Researcher: A lone tryptophan sits in a loop at this site, near a helical surface rich in leucine and methionine. The target is a DUF222 domain-containing protein from Microbacteriaceae, possibly just one domain of it.

Target sequence: MTTPYEQEMLDKMDLLLGAVQLAYAEEIKTARADLRSDPVIAAILDTCEDWTASATVINEAVRVSESGKRTVQRRIADLIGKRALMSRGAGASMSYKSTGLL

Starting binder, an 80-residue minibinder: MAEEEGEESSEEEEAEDEERRLLREEMREKLEEAIQYLEGLLSFVEEKEDEGGGSSPKVKALKPVAKIVIKLKKNFMKAL

Computed backbone of the complex, before any changes:
């Protein structure tokens, strides 16, 4: 259950993000198009719309993009550095989720 | 010697605590996603500005927005 204070905070954040998305729409569209032109990146982001175990992300991206495991792992690291992908956990419990930027 | 007599009251308390914990985790995740989103956008825009030279008003305007969201997350974590 969310308190009135916490709901107001979420509402303000949504307004800020909406304003940013309008003000930077061209930049976001360009970044999205640039990254998603790589089929490995597109496969990773499509698999990670919700928190997904790293093994699952890697296996699906390898399968869909027909690329090697090392290539997929390198793209995941690139996406984390670009803030297009979030990670949590460690080792065997590692999982990824798209930030929705791209 | 272990007793189960308080289990019904403990179960209701645990369910309320768990629901509150899940709501806080959802809020934390949304704030973290917003921060990552804004930092990623800022980084992308800064890369393009480096190609064009100098800092633009758009880059200058985005930095305070990212700071506001980071401060909101910090305040939320304190209110827990």
């Amino acid at each position: 259950m969310t308190t009135p204070y916490e709901q107001e905070m979420l509402d303000k954040m949504d307004l800020l993000l909406g304003a940013v998305q309008l003000a930077y729409a061209e930049e976001i569209k360009t970044a999205r198009a640039d990254l998603r032109s790589d089929p490995v990146i597109a496969a990773i982001l499509d698999t990670c719309e919700d928190w997904t175990a790293s093994a699952t992300v890697i296996n699906e991206a390898v399968r869909v993009s027909e690329s090697g495991k090392r290539t997929v792992q390198r793209r995941i690291a690139d996406l984390i550095g670009k803030r297009a992908l979030m990670s949590r956990g460690a080792g065997a419990s590692m999982s990824y989720k798209s930030t929705g930027l791209l | 010697m272990a007793e189960e007599e308080g289990e019904e009251s403990s179960e209701e308390e645990e369910a309320e605590d768990e629901e509150r914990r899940l709501l806080r985790e959802e809020m934390r995740e949304k704030l973290e996603e917003a921060i990552q989103y804004l930092e990623g956008l800022l980084s992308f825009v800064e890369e393009k500005e480096d190609e064009g030279g100098g800092s633009s008003p758009k880059v200058k305007a985005l930095k305070p927005v990212a700071k506001i969201v980071i401060k909101l997350k910090k305040n939320f974590m304190k209110a827990l």

How do they meet?

Modeller: Every structure and binding effect here is a prediction, and none is an experimental observation. The binder's first helix runs from the target's Glu6 and Leu10, past Tyr24, to Ala31, also reaching Arg83 and Met86. Its second helix lies against the target's Met9, Leu16 and Tyr24.

Researcher: Each mutant is compared with the parent sequence, the best binder so far. What does K30W+F44H do?

Modeller: It is a poorer predicted binder. The binder's Lys30 only grazes the target's Leu10 and Met13, while its Phe44 rests on the target's Glu27, Thr30 and Ala31. The mutant has no reliable modelled placement, so contacts cannot explain the loss.

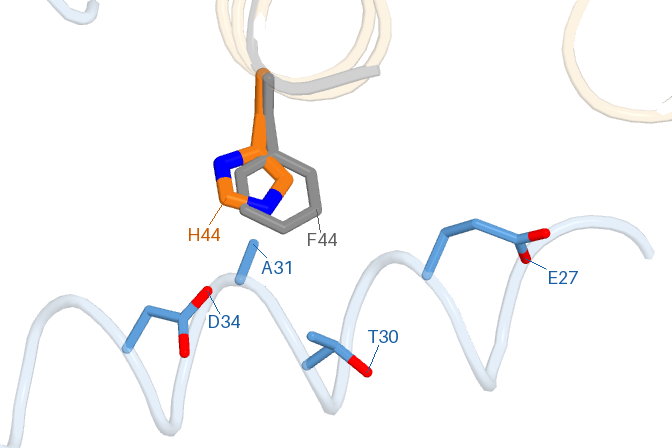
F44H beside the target's Glu27, Thr30 and Ala31, with the old side chain gray, the new one orange and target residues blue. Dashes in these pictures mark polar contacts in a single prediction; the text goes by what most predictions agree on, which may be fewer bonds.

Researcher: And M27I+F44V?

Modeller: That pair is computed to be favorable and becomes the parent sequence. The binder's Ile27 keeps methionine's contacts with the target's Glu6 and Leu10, and its Val44 touches just the target's Ala31. A large ring seems unnecessary there, though the contacts do not explain the gain.

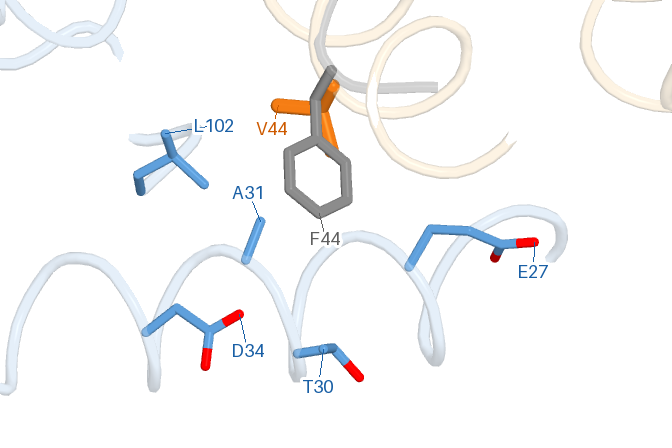
F44V near the target's Glu27, Thr30 and Ala31.

Researcher: What about Q36M+L38W?

Modeller: Predicted binding is about the same, so the parent sequence stays. Met36 trades glutamine's hydrogen bond to the target's Arg83 for nonpolar contact. Trp38 adds the target's Leu16 to Leu17 and Val20, but the binder's Ile27 loses its contacts. Gains and losses may cancel.

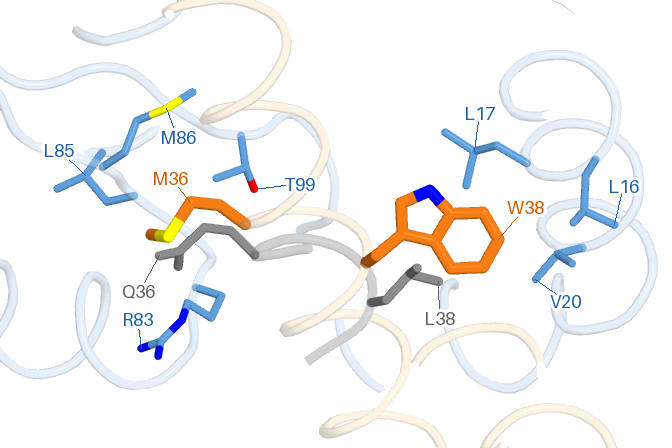
Q36M+L38W with the target's Leu16, Leu17, Val20, Arg83 and Met86.

Researcher: How does I27T+E33I fare?

Modeller: It is a better predicted binder and is carried forward. Thr27 retains only the target's Leu10. Glu33 touches the target's Met86, whereas Ile33 also reaches Lys97 and Thr99, and the binder's Glu29 now meets the target's tryptophan, Trp51. Isoleucine plausibly suits the methionine and the carbon chain of that lysine, but neither edit appears alone.

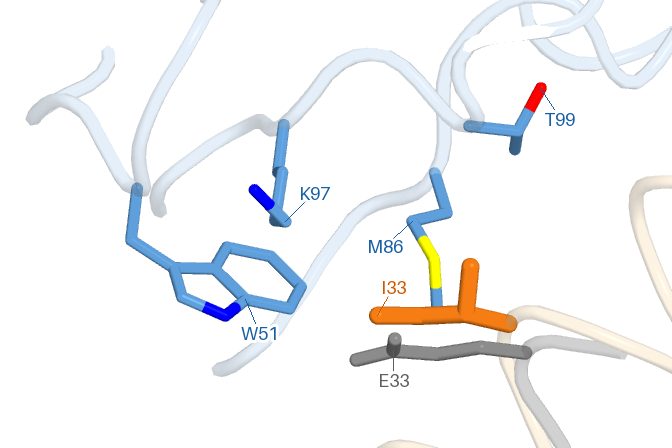
E33I among the target's Trp51, Met86, Lys97 and Thr99.

Researcher: What happens with R24Q+L72D?

Modeller: This is computed to be strongly unfavorable. The binder's Arg24 forms a salt bridge with the target's Glu6, which Gln24 hardly reaches. On the second helix, Leu72 lies against the target's Met9, and Asp72 makes no lasting contact. Putting a charge beside that nonpolar side chain may be costly.

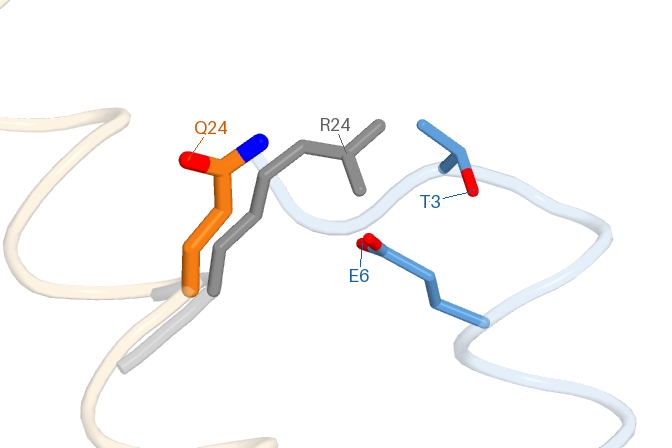
R24Q beside the target's Thr3 and Glu6.

Researcher: And K30Q+V69T?

Modeller: The prediction is essentially unchanged, and the parent sequence stands. Gln30 gives up lysine's faint contact with the target's Met13. Thr69 settles on the target's Leu16, which valine only brushes. Both original side chains are marginal in this parent, which may explain the tolerance.

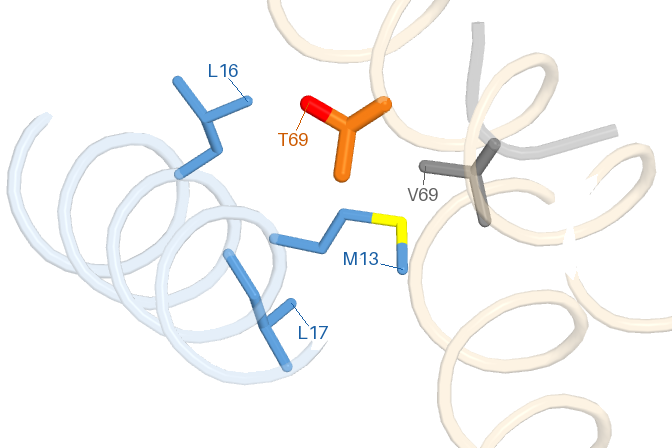
V69T near the target's Met13, Leu16 and Leu17.

Researcher: What does L41I+V45L+V65P give?

Modeller: A much poorer predicted binder, with no dependable bound structure. In the parent sequence, Leu41 nestles among the target's Tyr24, Ile28 and Leu101, Val45 touches that same tyrosine, and Val65 meets the target's Leu16. Proline lacks the backbone hydrogen needed within a helix, making it a suspect, though altered branching at position 41 could also matter.

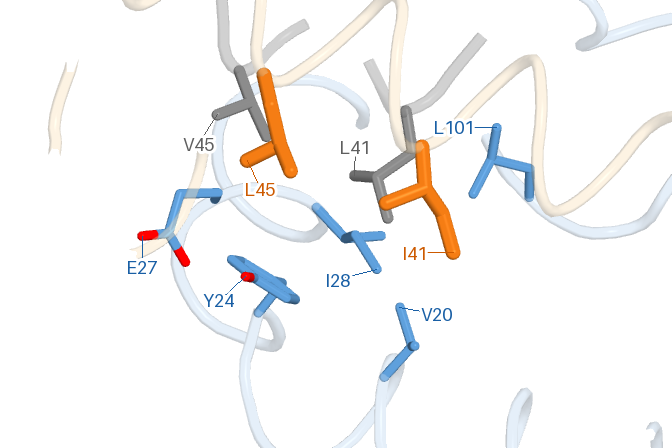
L41I+V45L with the target's Tyr24, Glu27, Ile28 and Leu101.

Researcher: How about T27I+Q36V+K48R?

Modeller: Together they are computed to be favorable, and all three enter the parent sequence. Ile27 covers the target's Glu6 and Met9 as well as Leu10. Val36 exchanges a hydrogen bond to the target's Arg83 for close contact with Arg83, Met86 and Thr99. Arg48 lies on the target's Glu27, whereas lysine merely skims Thr30. Broader packing may help, but the credit cannot be divided.

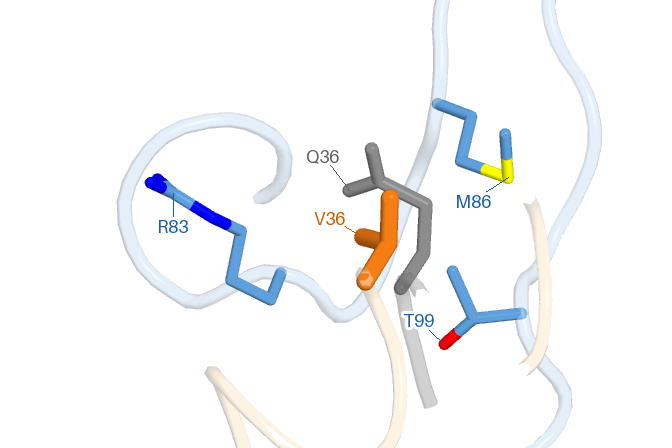
Q36V beside the target's Arg83, Met86 and Thr99.

Researcher: What is the effect of I27F+L38T?

Modeller: The mutant is a poorer predicted binder. Phe27 keeps the target's Leu10 but exchanges Glu6 and Met9 for Thr2 and Gln7. Thr38 loses leucine's contact with the target's Val20 and scarcely touches Leu17. The ring may fit awkwardly, and threonine may be too short and polar for its patch.

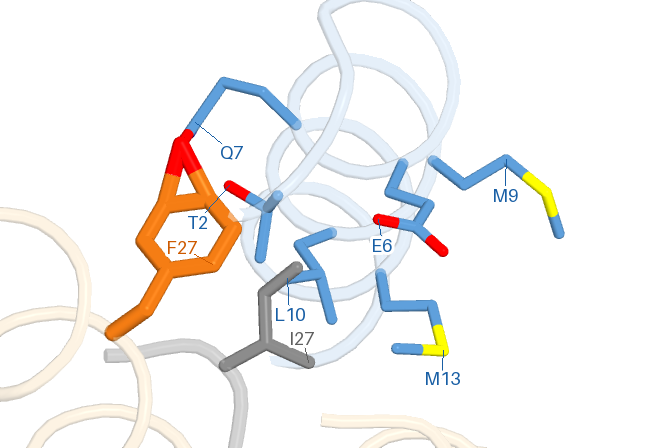
I27F near the target's Thr2, Glu6, Gln7, Met9 and Leu10.

Researcher: And R24I+K30R?

Modeller: This one is a better predicted binder and becomes the parent sequence. Ile24 abandons the salt bridge to the target's Glu6. Arg30 keeps the bridge that lysine makes in this parent to the target's Asp14, while shedding contact with Leu10 and Met13. The binder's Ala34 gains the target's Met13 and Leu17, but the improvement has no clear cause. Arg24 appears dispensable, which points suspicion toward L72D in the earlier loss.

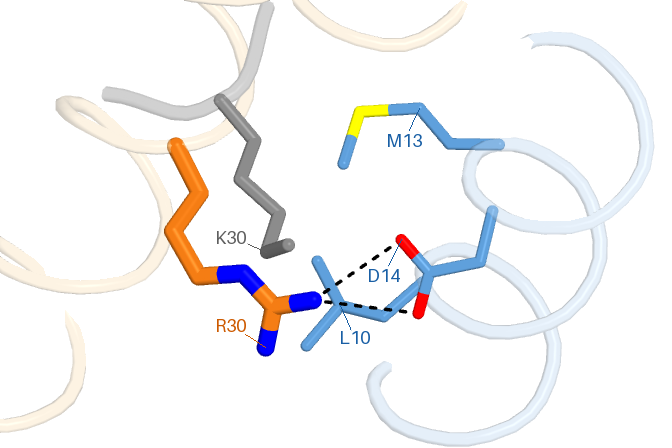
K30R with the target's Leu10, Met13 and Asp14.

Researcher: What comes of V65L+V69F?

Modeller: The pair is computed to be unfavorable. Val65 sits on the target's Leu16 and Val20, whereas Leu65 only skims Val20. Phe69 extends from the target's Met13 to Leu16 and Leu17, yet the binder's Ala34 loses Met13. Extra bulk on the second helix may disturb how both helices sit.

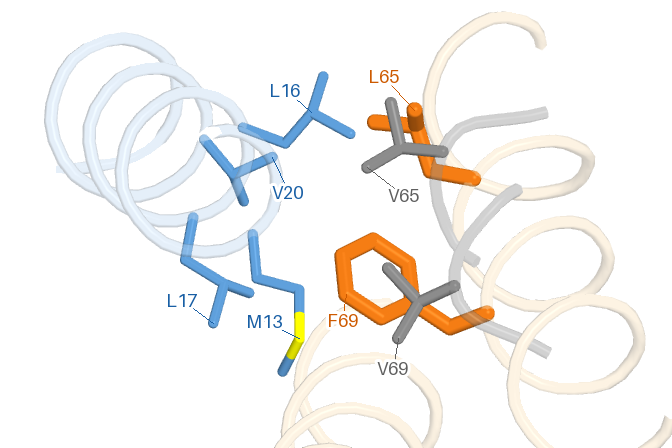
V65L+V69F against the target's Met13, Leu16, Leu17 and Val20.

Researcher: What about E26Q+L31A+A34S?

Modeller: It makes a poorer predicted binder. The binder's position 26 has no persistent contact either way. Ala31 loses leucine's hold on the target's Met9 and Met13, and Ser34 only brushes Leu17, where alanine fits against both Met13 and Leu17. Reduced nonpolar cover over this helix is the likely cost.

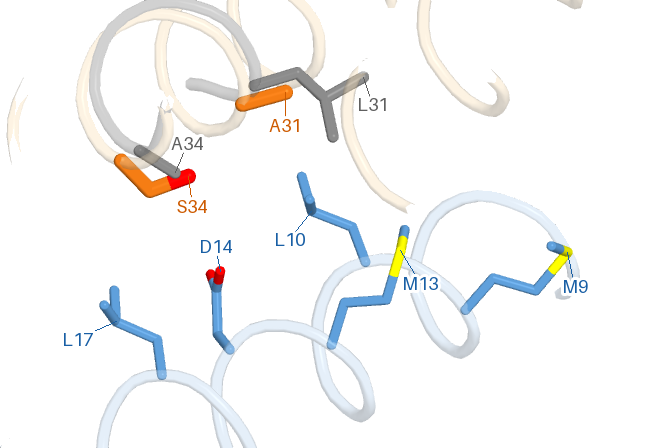
L31A+A34S near the target's Met9, Met13 and Leu17.

Researcher: And L31K+I68V?

Modeller: The computed effect is strongly unfavorable. Val68 still meets the target's Leu16, as isoleucine does. Lys31 touches the target's Leu10 and Met13 but leaves Met9, and the binder's Arg20 loses its salt bridge to the target's Glu6. Lysine probably brings a charge into oily surroundings with nothing to balance it.

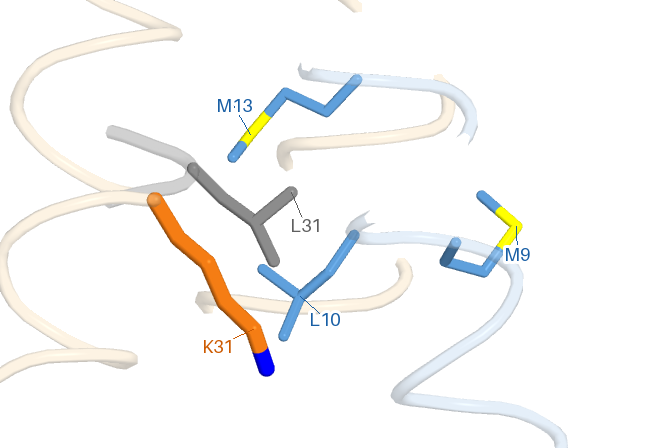
L31K beside the target's Met9, Leu10 and Met13.

Researcher: How does L23N+L72F compare?

Modeller: It is computed to be roughly neutral and is not retained. Asn23 weakens leucine's contact with the target's Met1. Phe72 spreads from the target's Met9 onto Leu10 and Met13, while the binder's Leu31 and Ala34 both lose Met13. The ring seems to redistribute packing more than add to it.

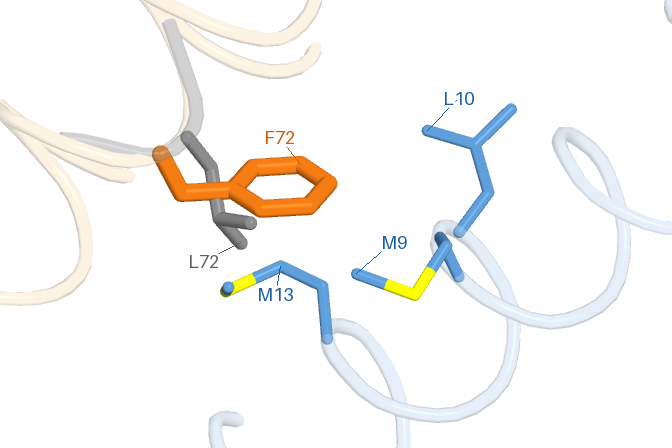
L72F with the target's Met9, Leu10 and Met13.

Researcher: What does E29D+R30Q do?

Modeller: Those edits are computed to be unfavorable. The binder's Glu29 lies against the target's Trp51, hydrogen-bonds to it and forms a salt bridge with Arg88. Aspartate, one carbon shorter, keeps none of this. Gln30 forfeits the bridge to the target's Asp14. Reach and charge both seem relevant, though glutamine at position 30 is tolerated in an earlier parent lacking that bridge.

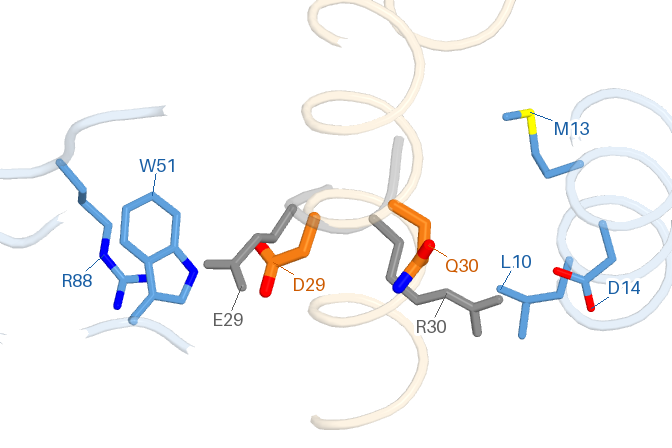
E29D+R30Q near the target's Asp14, Trp51 and Arg88.

Researcher: And Y37H+R48E?

Modeller: It is a far poorer predicted binder, and its placement is too uncertain to give contacts. In the parent sequence, Tyr37 hydrogen-bonds to the target's Gln21 and lies on Gly100 and Leu101, while Arg48 rests on the target's Thr30. Histidine may fill the space poorly, and glutamate may be repelled by the target's Glu27 and Asp34.

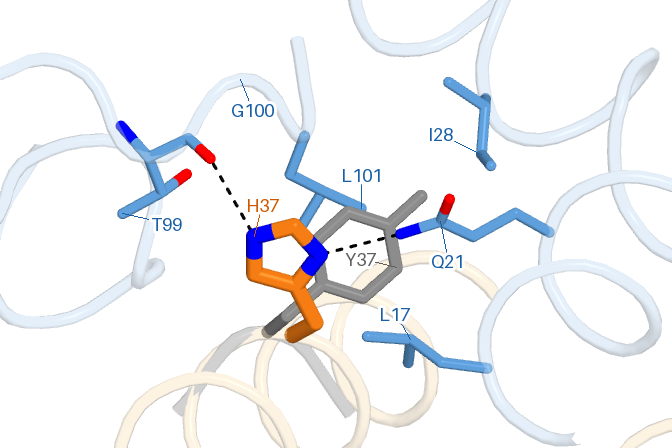
Y37H among the target's Gln21, Ile28, Gly100 and Leu101.

Researcher: What about R20Q+V44T?

Modeller: The result is a poorer predicted binder. Gln20 loses arginine's salt bridge to the target's Glu6. Thr44 is about valine's size but only grazes the target's Glu27 and Ala31, where valine rests on Ala31. Either the missing charge or the added hydroxyl could be responsible.

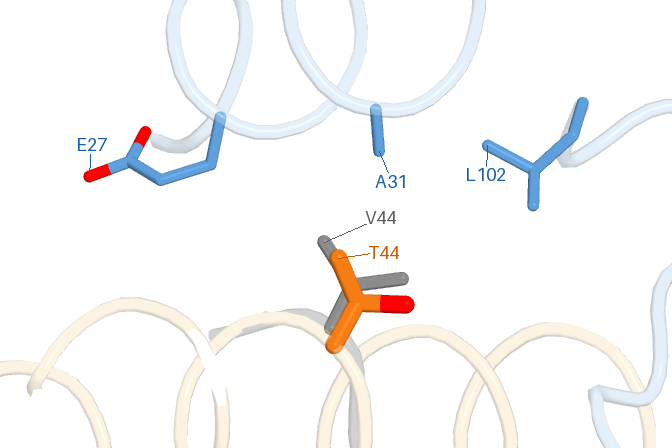
V44T beside the target's Glu27, Ala31 and Leu102.

Researcher: How does Y37W+V45L turn out?

Modeller: Predicted binding hardly moves, so the parent sequence remains. Trp37 drops the hydrogen bond to the target's Gln21 but lies against Val20, Gln21, Ile28, Thr99 and Leu101, perhaps compensating with its larger ring. Leu45 keeps the target's Tyr24 and adds Glu27. Its tolerance here suggests that L41I or V65P underlies the earlier loss.

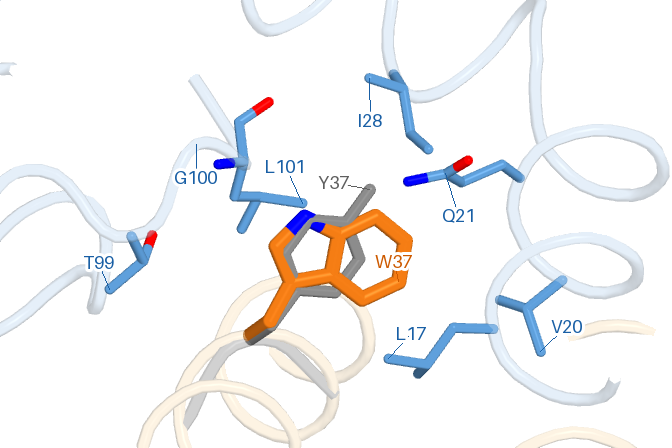
Y37W with the target's Val20, Gln21, Ile28, Thr99 and Leu101.

Researcher: Which design is best overall?

Modeller: The parent sequence carrying R24I+M27I+K30R+E33I+Q36V+F44V+K48R relative to the start. It is a far better predicted binder than the starting design, with a confidently modelled interface.

Final sequence: MAEEEGEESSEEEEAEDEERRLLIEEIRERLEIAIVYLEGLLSVVEEREDEGGGSSPKVKALKPVAKIVIKLKKNFMKAL

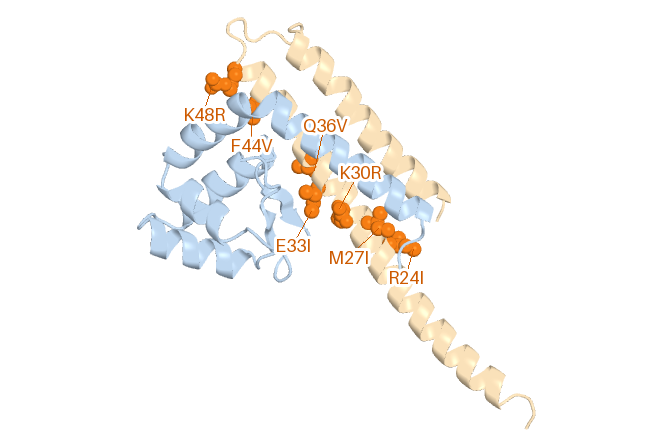
The whole final complex, with the target pale blue, the binder pale orange and side chains that differ from the start as orange spheres.

Researcher: What does this target want from a binder?

Modeller: The predictions favor a nonpolar core with charged partners at its edges, although combined edits leave individual preferences inferred. The binder's Ile27, Leu31, Ala34 and Leu38, with Val65, Ile68, Val69 and Leu72 on its second helix, cover the target's helix from Met9 to Val20. Its Leu41, Val45, Lys58 and Leu62 surround the target's Tyr24. Branched nonpolar residues suit binder positions 33 and 36, by the target's Met86, and position 44, by Ala31. Binder position 37 favors a large aromatic, tyrosine or tryptophan.

Around this core, the predictions favor the binder's Glu29 reaching the target's Trp51 and Arg88, and arginines at binder positions 20 and 30 pairing with the target's Glu6 and Asp14. They argue against charges at binder positions 31 and 72, an acid at 48, proline in the second helix, and small or polar replacements in the core. Extra bulk brings no computed gain in these mutants, even when it touches more of the target.